# Reshaping a minibinder against elongation factor 1-beta

The binder covers a patch of strands and loops on elongation factor 1-beta from Haloarcula marismortui. This surface combines nonpolar side chains, including a phenylalanine in a loop, with several glutamates and a lysine.

Target sequence: MGKVAAKIKVMPESPEVDLDDLQERLEGVLPEGTKINGFEREDVAFGLVALTPTVIVPDDTGGTEAVEEAFANVDDVESVSIESTGRL

Starting binder, 94 residues: SRELFRELLRYIDAIREAKRAGDEAGVERELRNARDALVRRFPSLRDEADAHIEEFREALRNPKFFRRLDRDPSLRRLIARVIIRRLEALAAAQ

Predicted starting complex, target first:
């Protein structure tokens, strides 16, 4: 079964959010069969940091949507958006 | 307050449109409008309001930041909320 790599941007709700803790919580909500292949952090402004995991999901119609929804429901997350995707 | 939040968000949107159009005078005008709204609500925190406006001006020089600001309404709302929340906290500490 093929796999998709997706860079999914996660914006924390405030500059005071503990990013190490948020990364752990994002890993904890991954749907079965998915994994995170690292995080990128990018300073945005006003102490806000964009947190972008690379997520590996099964190649089916629900893979990236399920991860987006799971991430959006995590506390301290303001927004979630797909930055890029690629078939592996 | 909700009124200041809506007002600041409106100025941030105007800054976004002016910068997309290459209208540097428009960007500066709307930064000044945002500054004036903050000072009107927090008159004892003029220096702090100026500092936040300068931070926003500096961030706008980064093309990656501008692309994020332009594409993401939630970031525009988040920035407005962060600025107001910080000034409210400083005012309460006085």
């Amino acid at each position: 079964m093929g796999k998709v790599a997706a860079k999914i941007k996660v914006m924390p709700e405030s500059p005071e959010v503990d990013l190490d803790d948020l990364q752990e919580r994002l890993e904890g909500v991954l749907p079965e069969g998915t994994k995170i292949n690292g995080f990128e952090r990018e300073d945005v402004a006003f102490g806000l940091v964009a947190l972008t995991p690379t997520v590996i999901v099964p190649d089916d119609t629900g893979g990236t949507e399920a991860v987006e929804e799971a991430f959006a429901n995590v506390d301290d997350v303001e927004s979630v958006s797909i930055e890029s995707t690629g078939r592996l | 307050s909700r009124e200041l939040f809506r007002e600041l968000l409106r100025y941030i949107d105007a800054i976004r449109e002016a910068k997309r159009a290459g209208d540097e005078a428009g960007v500066e005008r709307e930064l000044r409008n945002a500054r004036d709204a903050l000072v009107r609500r927090f008159p004892s925190l003029r220096d702090e309001a100026d500092a936040h406006i300068e931070e926003f001006r500096e961030a706008l020089r980064n093309p990656k930041f501008f692309r994020r600001l332009d594409r993401d309404p939630s970031l525009r709302r988040l920035i407005a909320r962060v600025i107001i929340r910080r000034l409210e906290a400083l005012a309460a500490a006085q």

All structures and binding changes here are computed, not measured in a laboratory. Each variant applies its swaps to the parent sequence, meaning the best design so far. Swaps are always in the binder, and target residues are identified as such.

## Variant 1: E55S/R68A/V82R

Binder Glu55 hydrogen-bonds to the backbone of target Phe46, Arg68 pairs with target Glu42, and Val82 rests against target Pro15 and Leu48. True or false: these swaps strengthen binding.

Prediction: False; binding gets much weaker. No reliable complex emerges, so the new contacts are unknown. Plausibly, a long, charged arginine suits valine's nonpolar site poorly, while the other swaps give up polar contacts.

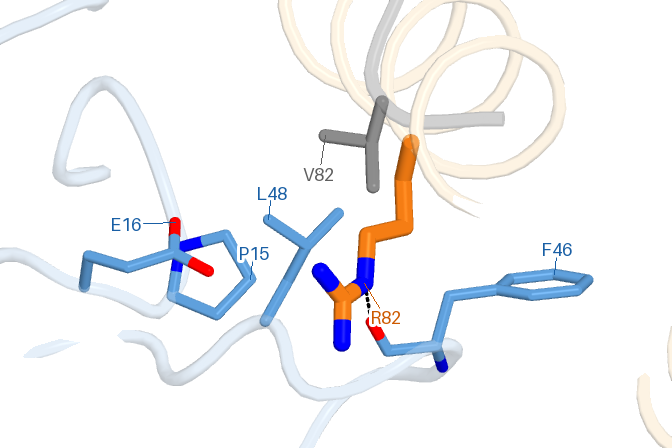
V82R near target Pro15, Phe46 and Leu48, with the old side chain gray, the new one orange and target residues blue. These views use one predicted model apiece and draw its polar contacts as dashes; the text follows the consensus of the predictions, so the two can differ.

## Variant 2: H52M/L78Y/I83F

Binder His52 and Ile83 touch target Phe46, while Leu78 lies against target Glu13, Leu48 and Glu78. Are these swaps likely to strengthen binding?

Prediction: No, they probably weaken it greatly. The binder cannot be placed with confidence. The added rings on helix 5 may be too bulky for spaces that hold leucine and isoleucine.

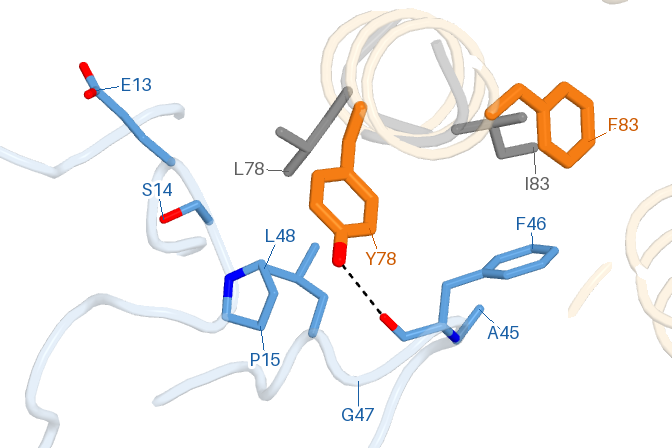
L78Y and I83F with target Glu13, Phe46 and Leu48.

## Variant 3: E55F/V82F/I83H

Binder Glu55 and Ile83 meet target Phe46, and Val82 meets target Pro15 and Leu48. Say whether placing rings at these positions hurts or helps binding.

Prediction: Hurts, severely. The binder's position becomes uncertain. Phenylalanine cannot reproduce Glu55's side-chain hydrogen bond, and the other rings may crowd the target's loops.

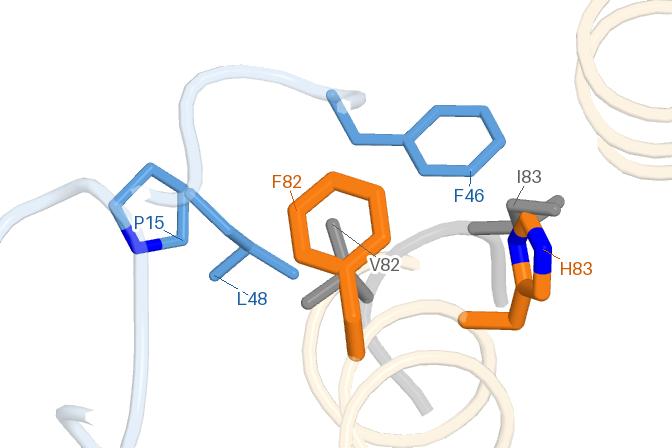
V82F and I83H beside target Pro15, Phe46 and Leu48.

## Variant 4: R81Y/R86V

On binder helix 5, Arg81 forms a salt bridge with target Glu78, and Arg86 leans on target Phe46 and hydrogen-bonds to its backbone. True or false: R81Y/R86V strengthens binding.

Prediction: False; binding weakens sharply. Tyr81 only grazes target Glu13, Val86 makes no lasting contact, and binder His52 leaves target Phe46. A new salt bridge from binder Arg85 to target Glu16 apparently cannot make up for the arginines removed from this acidic interface.

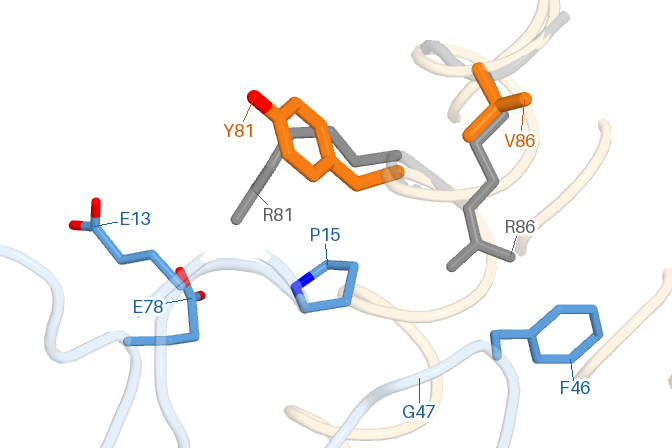
R81Y and R86V with target Glu13, Phe46 and Glu78.

## Variant 5: E55S/R68A/V82H

Binder Glu55 bonds to target Phe46 and Arg68 to target Glu42, while Val82 sits against target Pro15 and Leu48. Is this combination, now with histidine at 82, likely to strengthen binding?

Prediction: No, it probably weakens it greatly. No dependable arrangement appears. Histidine and arginine may both fit badly at 82, but the E55S/R68A swaps shared with variant 1 could equally explain both results.

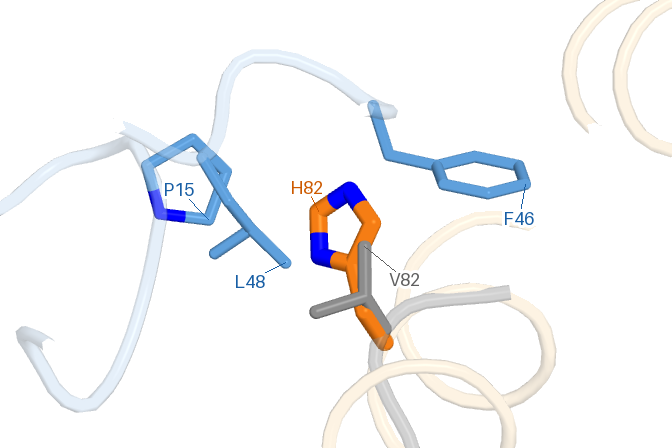
V82H near target Pro15, Phe46 and Leu48.

## Variant 6: E55A/V82Y

Binder Glu55, on helix 3, holds the backbone of target Phe46, and Val82 contacts target Pro15 and Leu48. Say whether E55A/V82Y hurts or helps binding.

Prediction: Hurts, badly. The complex is unresolved even with binder Arg68 retained. A lost hydrogen bond or excess bulk at 82 could be responsible, and this variant cannot separate them.

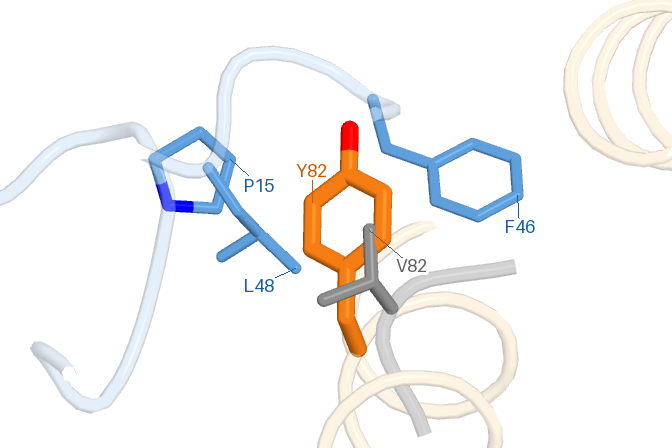
V82Y beside target Pro15, Phe46 and Leu48.

## Variant 7: H52E/F65L/I79Q

Binder His52 and Ile79 touch target Phe46, and Phe65, on helix 4, covers target Val44 and Ala45. True or false: these swaps strengthen binding.

Prediction: False; binding gets far weaker. There is no trustworthy structure to inspect. Glutamate and glutamine probably make poor neighbors for the target's nonpolar ring, and leucine offers less surface than phenylalanine.

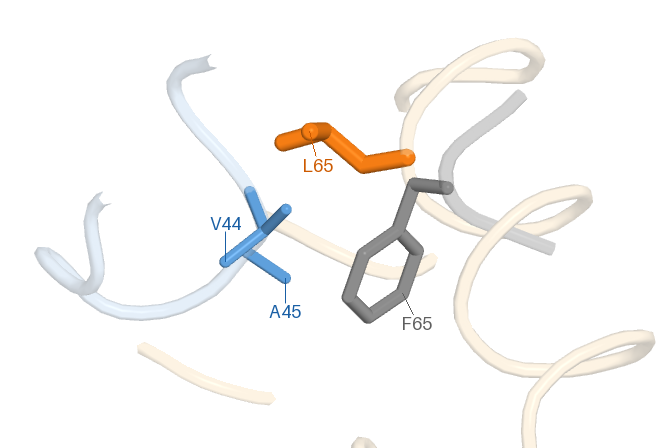
F65L with target Val44 and Ala45.

## Variant 8: A59F/L78Y/V82Y

Binder Ala59, on helix 3, just brushes target Ala45, while Leu78 and Val82 both meet target Leu48. Is making them all aromatic likely to strengthen binding?

Prediction: No, it probably weakens it drastically. The binder finds no convincing placement. Larger side chains need room, and these may hold the helices away from the target.

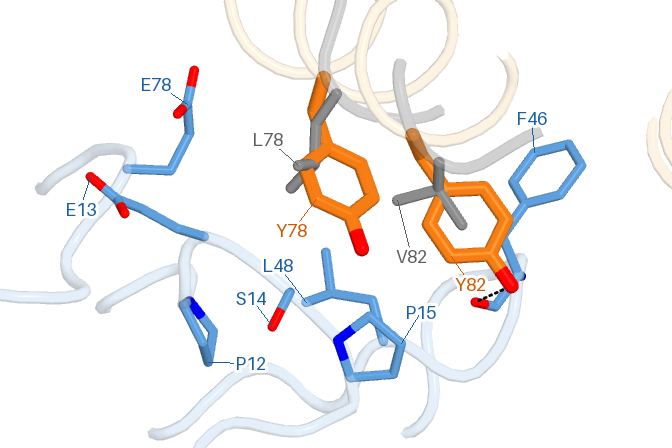
L78Y and V82Y near target Glu13, Pro15 and Leu48.

## Variant 9: F65D/L78R

Binder Phe65 covers target Val44 and Ala45, and Leu78 nestles among target Glu13, Leu48 and Glu78. Say whether introducing charges here hurts or helps binding.

Prediction: Hurts, heavily. The new contacts cannot be assigned. Although the target's glutamates could attract arginine, losing nonpolar packing and burying charges probably cost more.

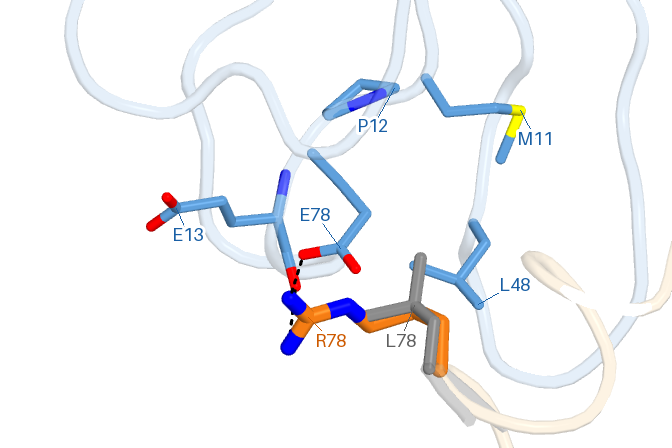
L78R with target Glu13, Leu48 and Glu78.

## Variant 10: H52A/K64R

Binder His52 rests on target Phe46, and Lys64, on helix 4, forms a salt bridge with target Glu42. True or false: H52A/K64R strengthens binding.

Prediction: True, binding improves slightly, and this becomes the parent sequence. Arg64 preserves the charge and the salt bridge, Ala52 scarcely reaches target Phe46, and binder Arg86 loses its hydrogen bond there. These contacts do not explain the gain, but they suggest His52 is dispensable.

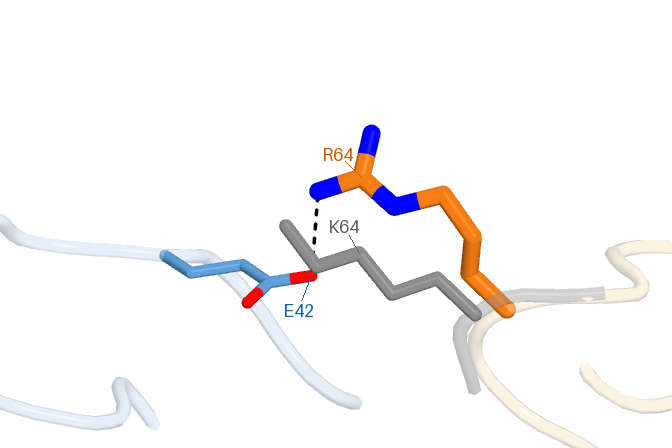
K64R beside target Glu42.

## Variant 11: I15M/R68M/S74T

Binder Arg68 pairs with target Glu42 but lies near the like-charged target Lys9. Binder Ser74 hydrogen-bonds to target Ser79, while Ile15, on helix 1, has no regular contact. Are these swaps likely to strengthen binding?

Prediction: Yes, likely, and this becomes the parent sequence. Met68 settles against target Val44 and Thr74 against target Glu78, while Met15 stays off the interface. Relieving repulsion and adding packing may outweigh the lost polar bonds, though no swap is isolated.

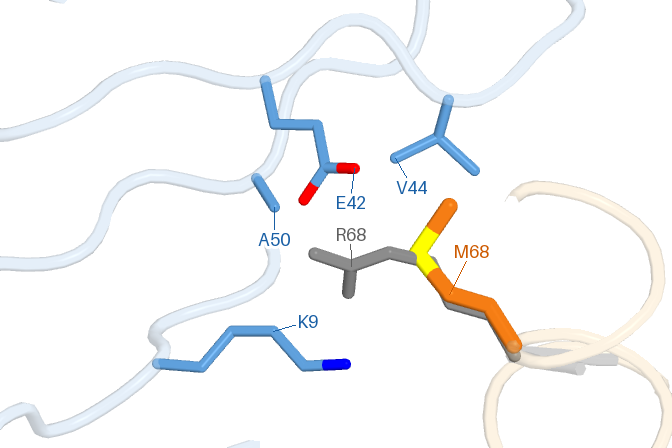
R68M with target Lys9, Glu42 and Val44.

## Variant 12: M15I/P63E/R64K

Binder Met15 and Pro63 make no lasting contact, and Arg64 pairs with target Glu42. Say whether two reversions plus P63E hurt or help binding.

Prediction: Neither, so the parent sequence stays. Lys64 keeps the salt bridge, and Ile15 and Glu63 do not engage the target. Unless effects cancel, either positive residue serves at 64, and Met15 contributes little to the preceding gain.

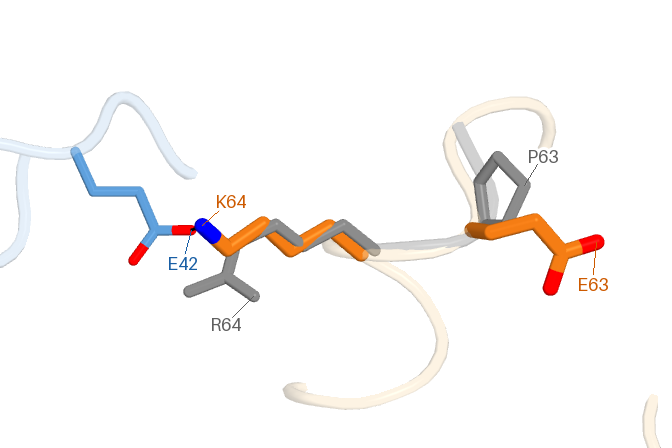
R64K and P63E with target Glu42.

## Variant 13: F56A/L78I/R86W

Binder Phe56 and Arg86 lie against target Phe46, and Leu78 touches target Glu13, Leu48 and Glu78. True or false: these swaps strengthen binding.

Prediction: False; binding gets much weaker. Ala56 hardly reaches target Phe46, Trp86 makes no stable contact, and Ile78 trades target Glu13 for target Met11. Uncovering the target's ring is a plausible cause, despite new polar contacts such as binder Arg77 with target Glu78.

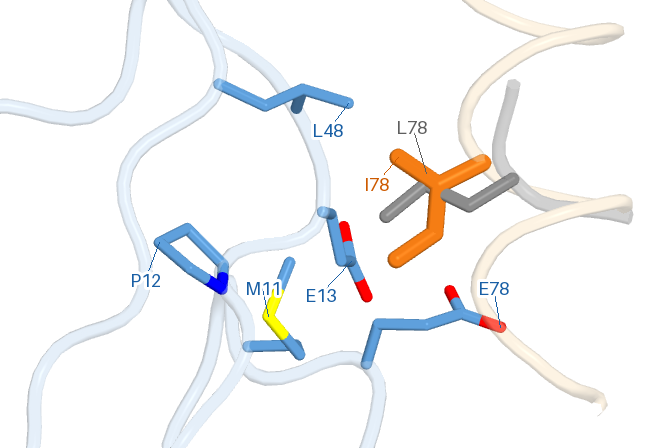
L78I near target Met11, Leu48 and Glu78.

## Variant 14: D36R/R67E/L69F

Binder Asp36 sits on helix 2, and Arg67 and Leu69 on helix 4, none in consistent contact with the target. Are these swaps likely to strengthen binding?

Prediction: Yes, slightly, and this becomes the parent sequence. The new residues also stay off the interface, but binder Arg64 gains a salt bridge with target Glu83, while Arg86 leaves target Phe46. A small adjustment of helix 4 might explain the benefit.

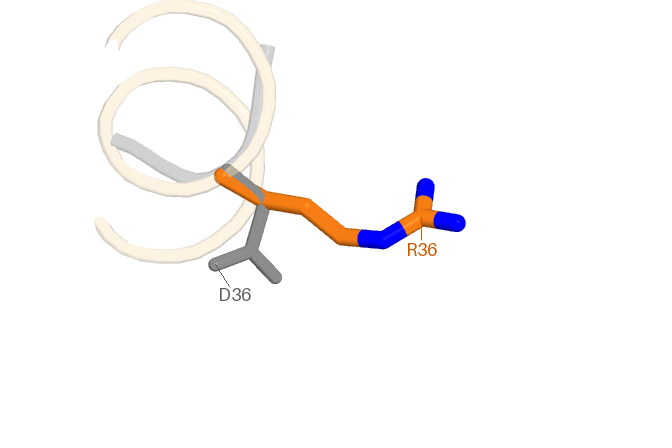
D36R, with no target residue close enough to draw.

## Variant 15: M68F/I79M/R81N

Binder Met68 touches target Val44, and Ile79 touches target Phe46. Binder Arg81 pairs with target Glu78 and hydrogen-bonds to the backbone of target Glu13. Say whether these swaps hurt or help binding.

Prediction: Hurts, greatly. Phe68 spreads over target Lys9, Glu42, Val44 and Ala50, and Met79 still meets target Phe46, but Asn81 disengages. Binder Arg71 takes over target Glu83 from Arg64 while approaching the like-charged target Lys9. Losing Arg81 may outweigh the broader packing.

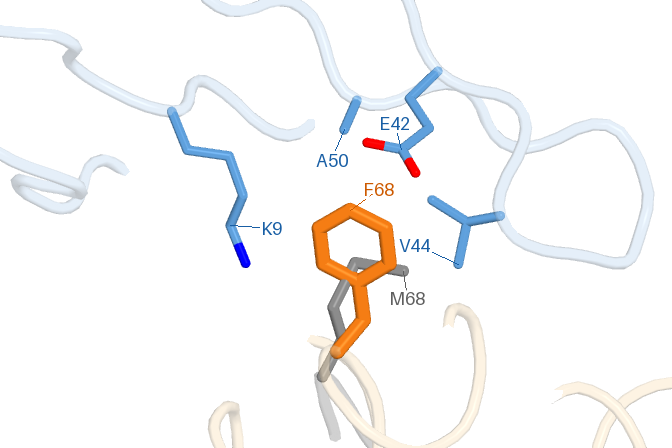
M68F with target Lys9, Glu42, Val44 and Ala50.

## Variant 16: R64Y/M68Y/R81H

Binder Arg64 pairs with target Glu42 and Glu83, Met68 rests on target Val44, and Arg81 holds target Glu13 and Glu78. True or false: these swaps strengthen binding.

Prediction: False; binding falls steeply. Tyr68 hydrogen-bonds to target Glu42, but Tyr64 and His81 lose hold of the target. The missing salt bridges are the likely cost, consistent with the other variants that replace Arg81.

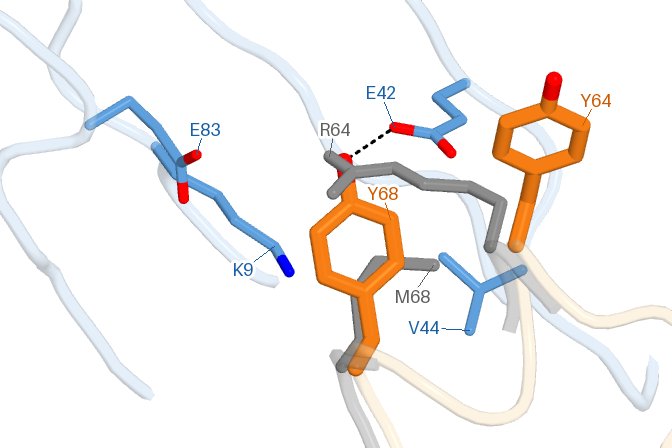
M68Y and R64Y near target Glu42, Val44 and Glu83.

## Variant 17: D13N/A37L/A91E

Binder Asp13, Ala37 and Ala91, on helices 1, 2 and 5, make no persistent target contact. Is changing them likely to strengthen binding?

Prediction: No, probably neutral, and the parent sequence stays. The replacements remain off the interface, which probably explains their small effect. Some contacts shift, with binder Arg71 replacing Arg64 at target Glu83, so that exchange need not be costly.

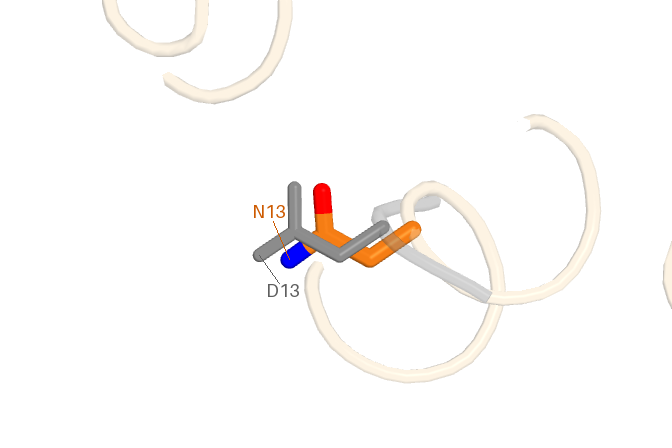
D13N, with no target residue near enough to show.

## Variant 18: F65L/R71H/I83S

Binder Phe65 covers target Val44 and Ala45, Ile83 touches target Phe46, and Arg71 has no regular partner on the target. Say whether these swaps hurt or help binding.

Prediction: Hurts. Leu65 keeps target Val44 but loses Ala45, Ser83 still meets target Phe46, and His71 stays unengaged. Binder Met68 also moves from target Val44 to target Lys9. The smaller side chains probably cover the nonpolar patch less well.

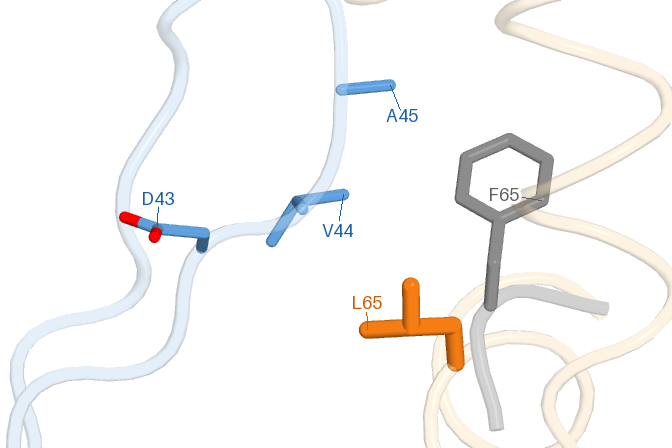
F65L beside target Asp43, Val44 and Ala45.

## What this target wants from a binder

The best design is variant 14, predicted to bind far better than the start, with a confidently modelled interface. It carries H52A/K64R, I15M/R68M/S74T and D36R/R67E/L69F.

Final sequence: SRELFRELLRYIDAMREAKRAGDEAGVERELRNARRALVRRFPSLRDEADAAIEEFREALRNPRFFEMFDRDPTLRRLIARVIIRRLEALAAAQ

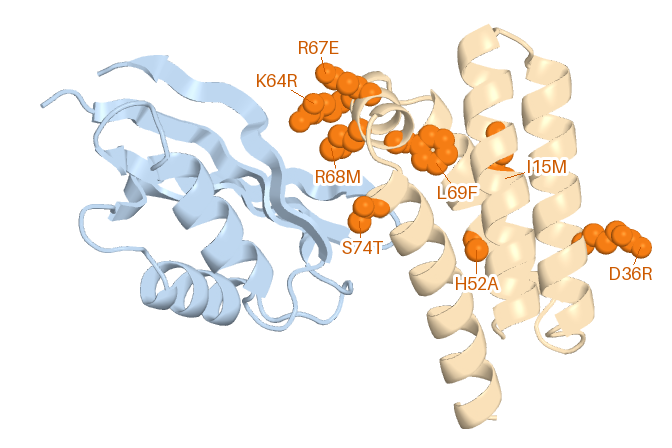
The final complex, with the target pale blue, the binder pale orange and side chains that differ from the start as orange spheres.

The predictions favor a close nonpolar fit around target Phe46, supplied by binder Phe56, Ile79 and Ile83, with Glu55 hydrogen-bonding to the loop's backbone. Binder Phe65, Met68 and Leu75 cover target Val44, while the moderately sized Leu78 and Val82 meet target Leu48.

Around this core, they favor long, positive side chains facing glutamates: binder Arg81 at target Glu78, and arginine or lysine at binder position 64 for target Glu42. Near target Lys9, neutral methionine appears preferable to arginine at binder position 68, although it arrives together with Thr74, which lies against target Glu78 and Ser79.

The predictions disfavor combinations that put bulky or charged residues at binder positions 78 and 82, shrink Phe56 or Phe65, make Ile79 or Ile83 polar, or remove Glu55 or Arg81. Because every variant changes several residues, each single-position preference remains an inference.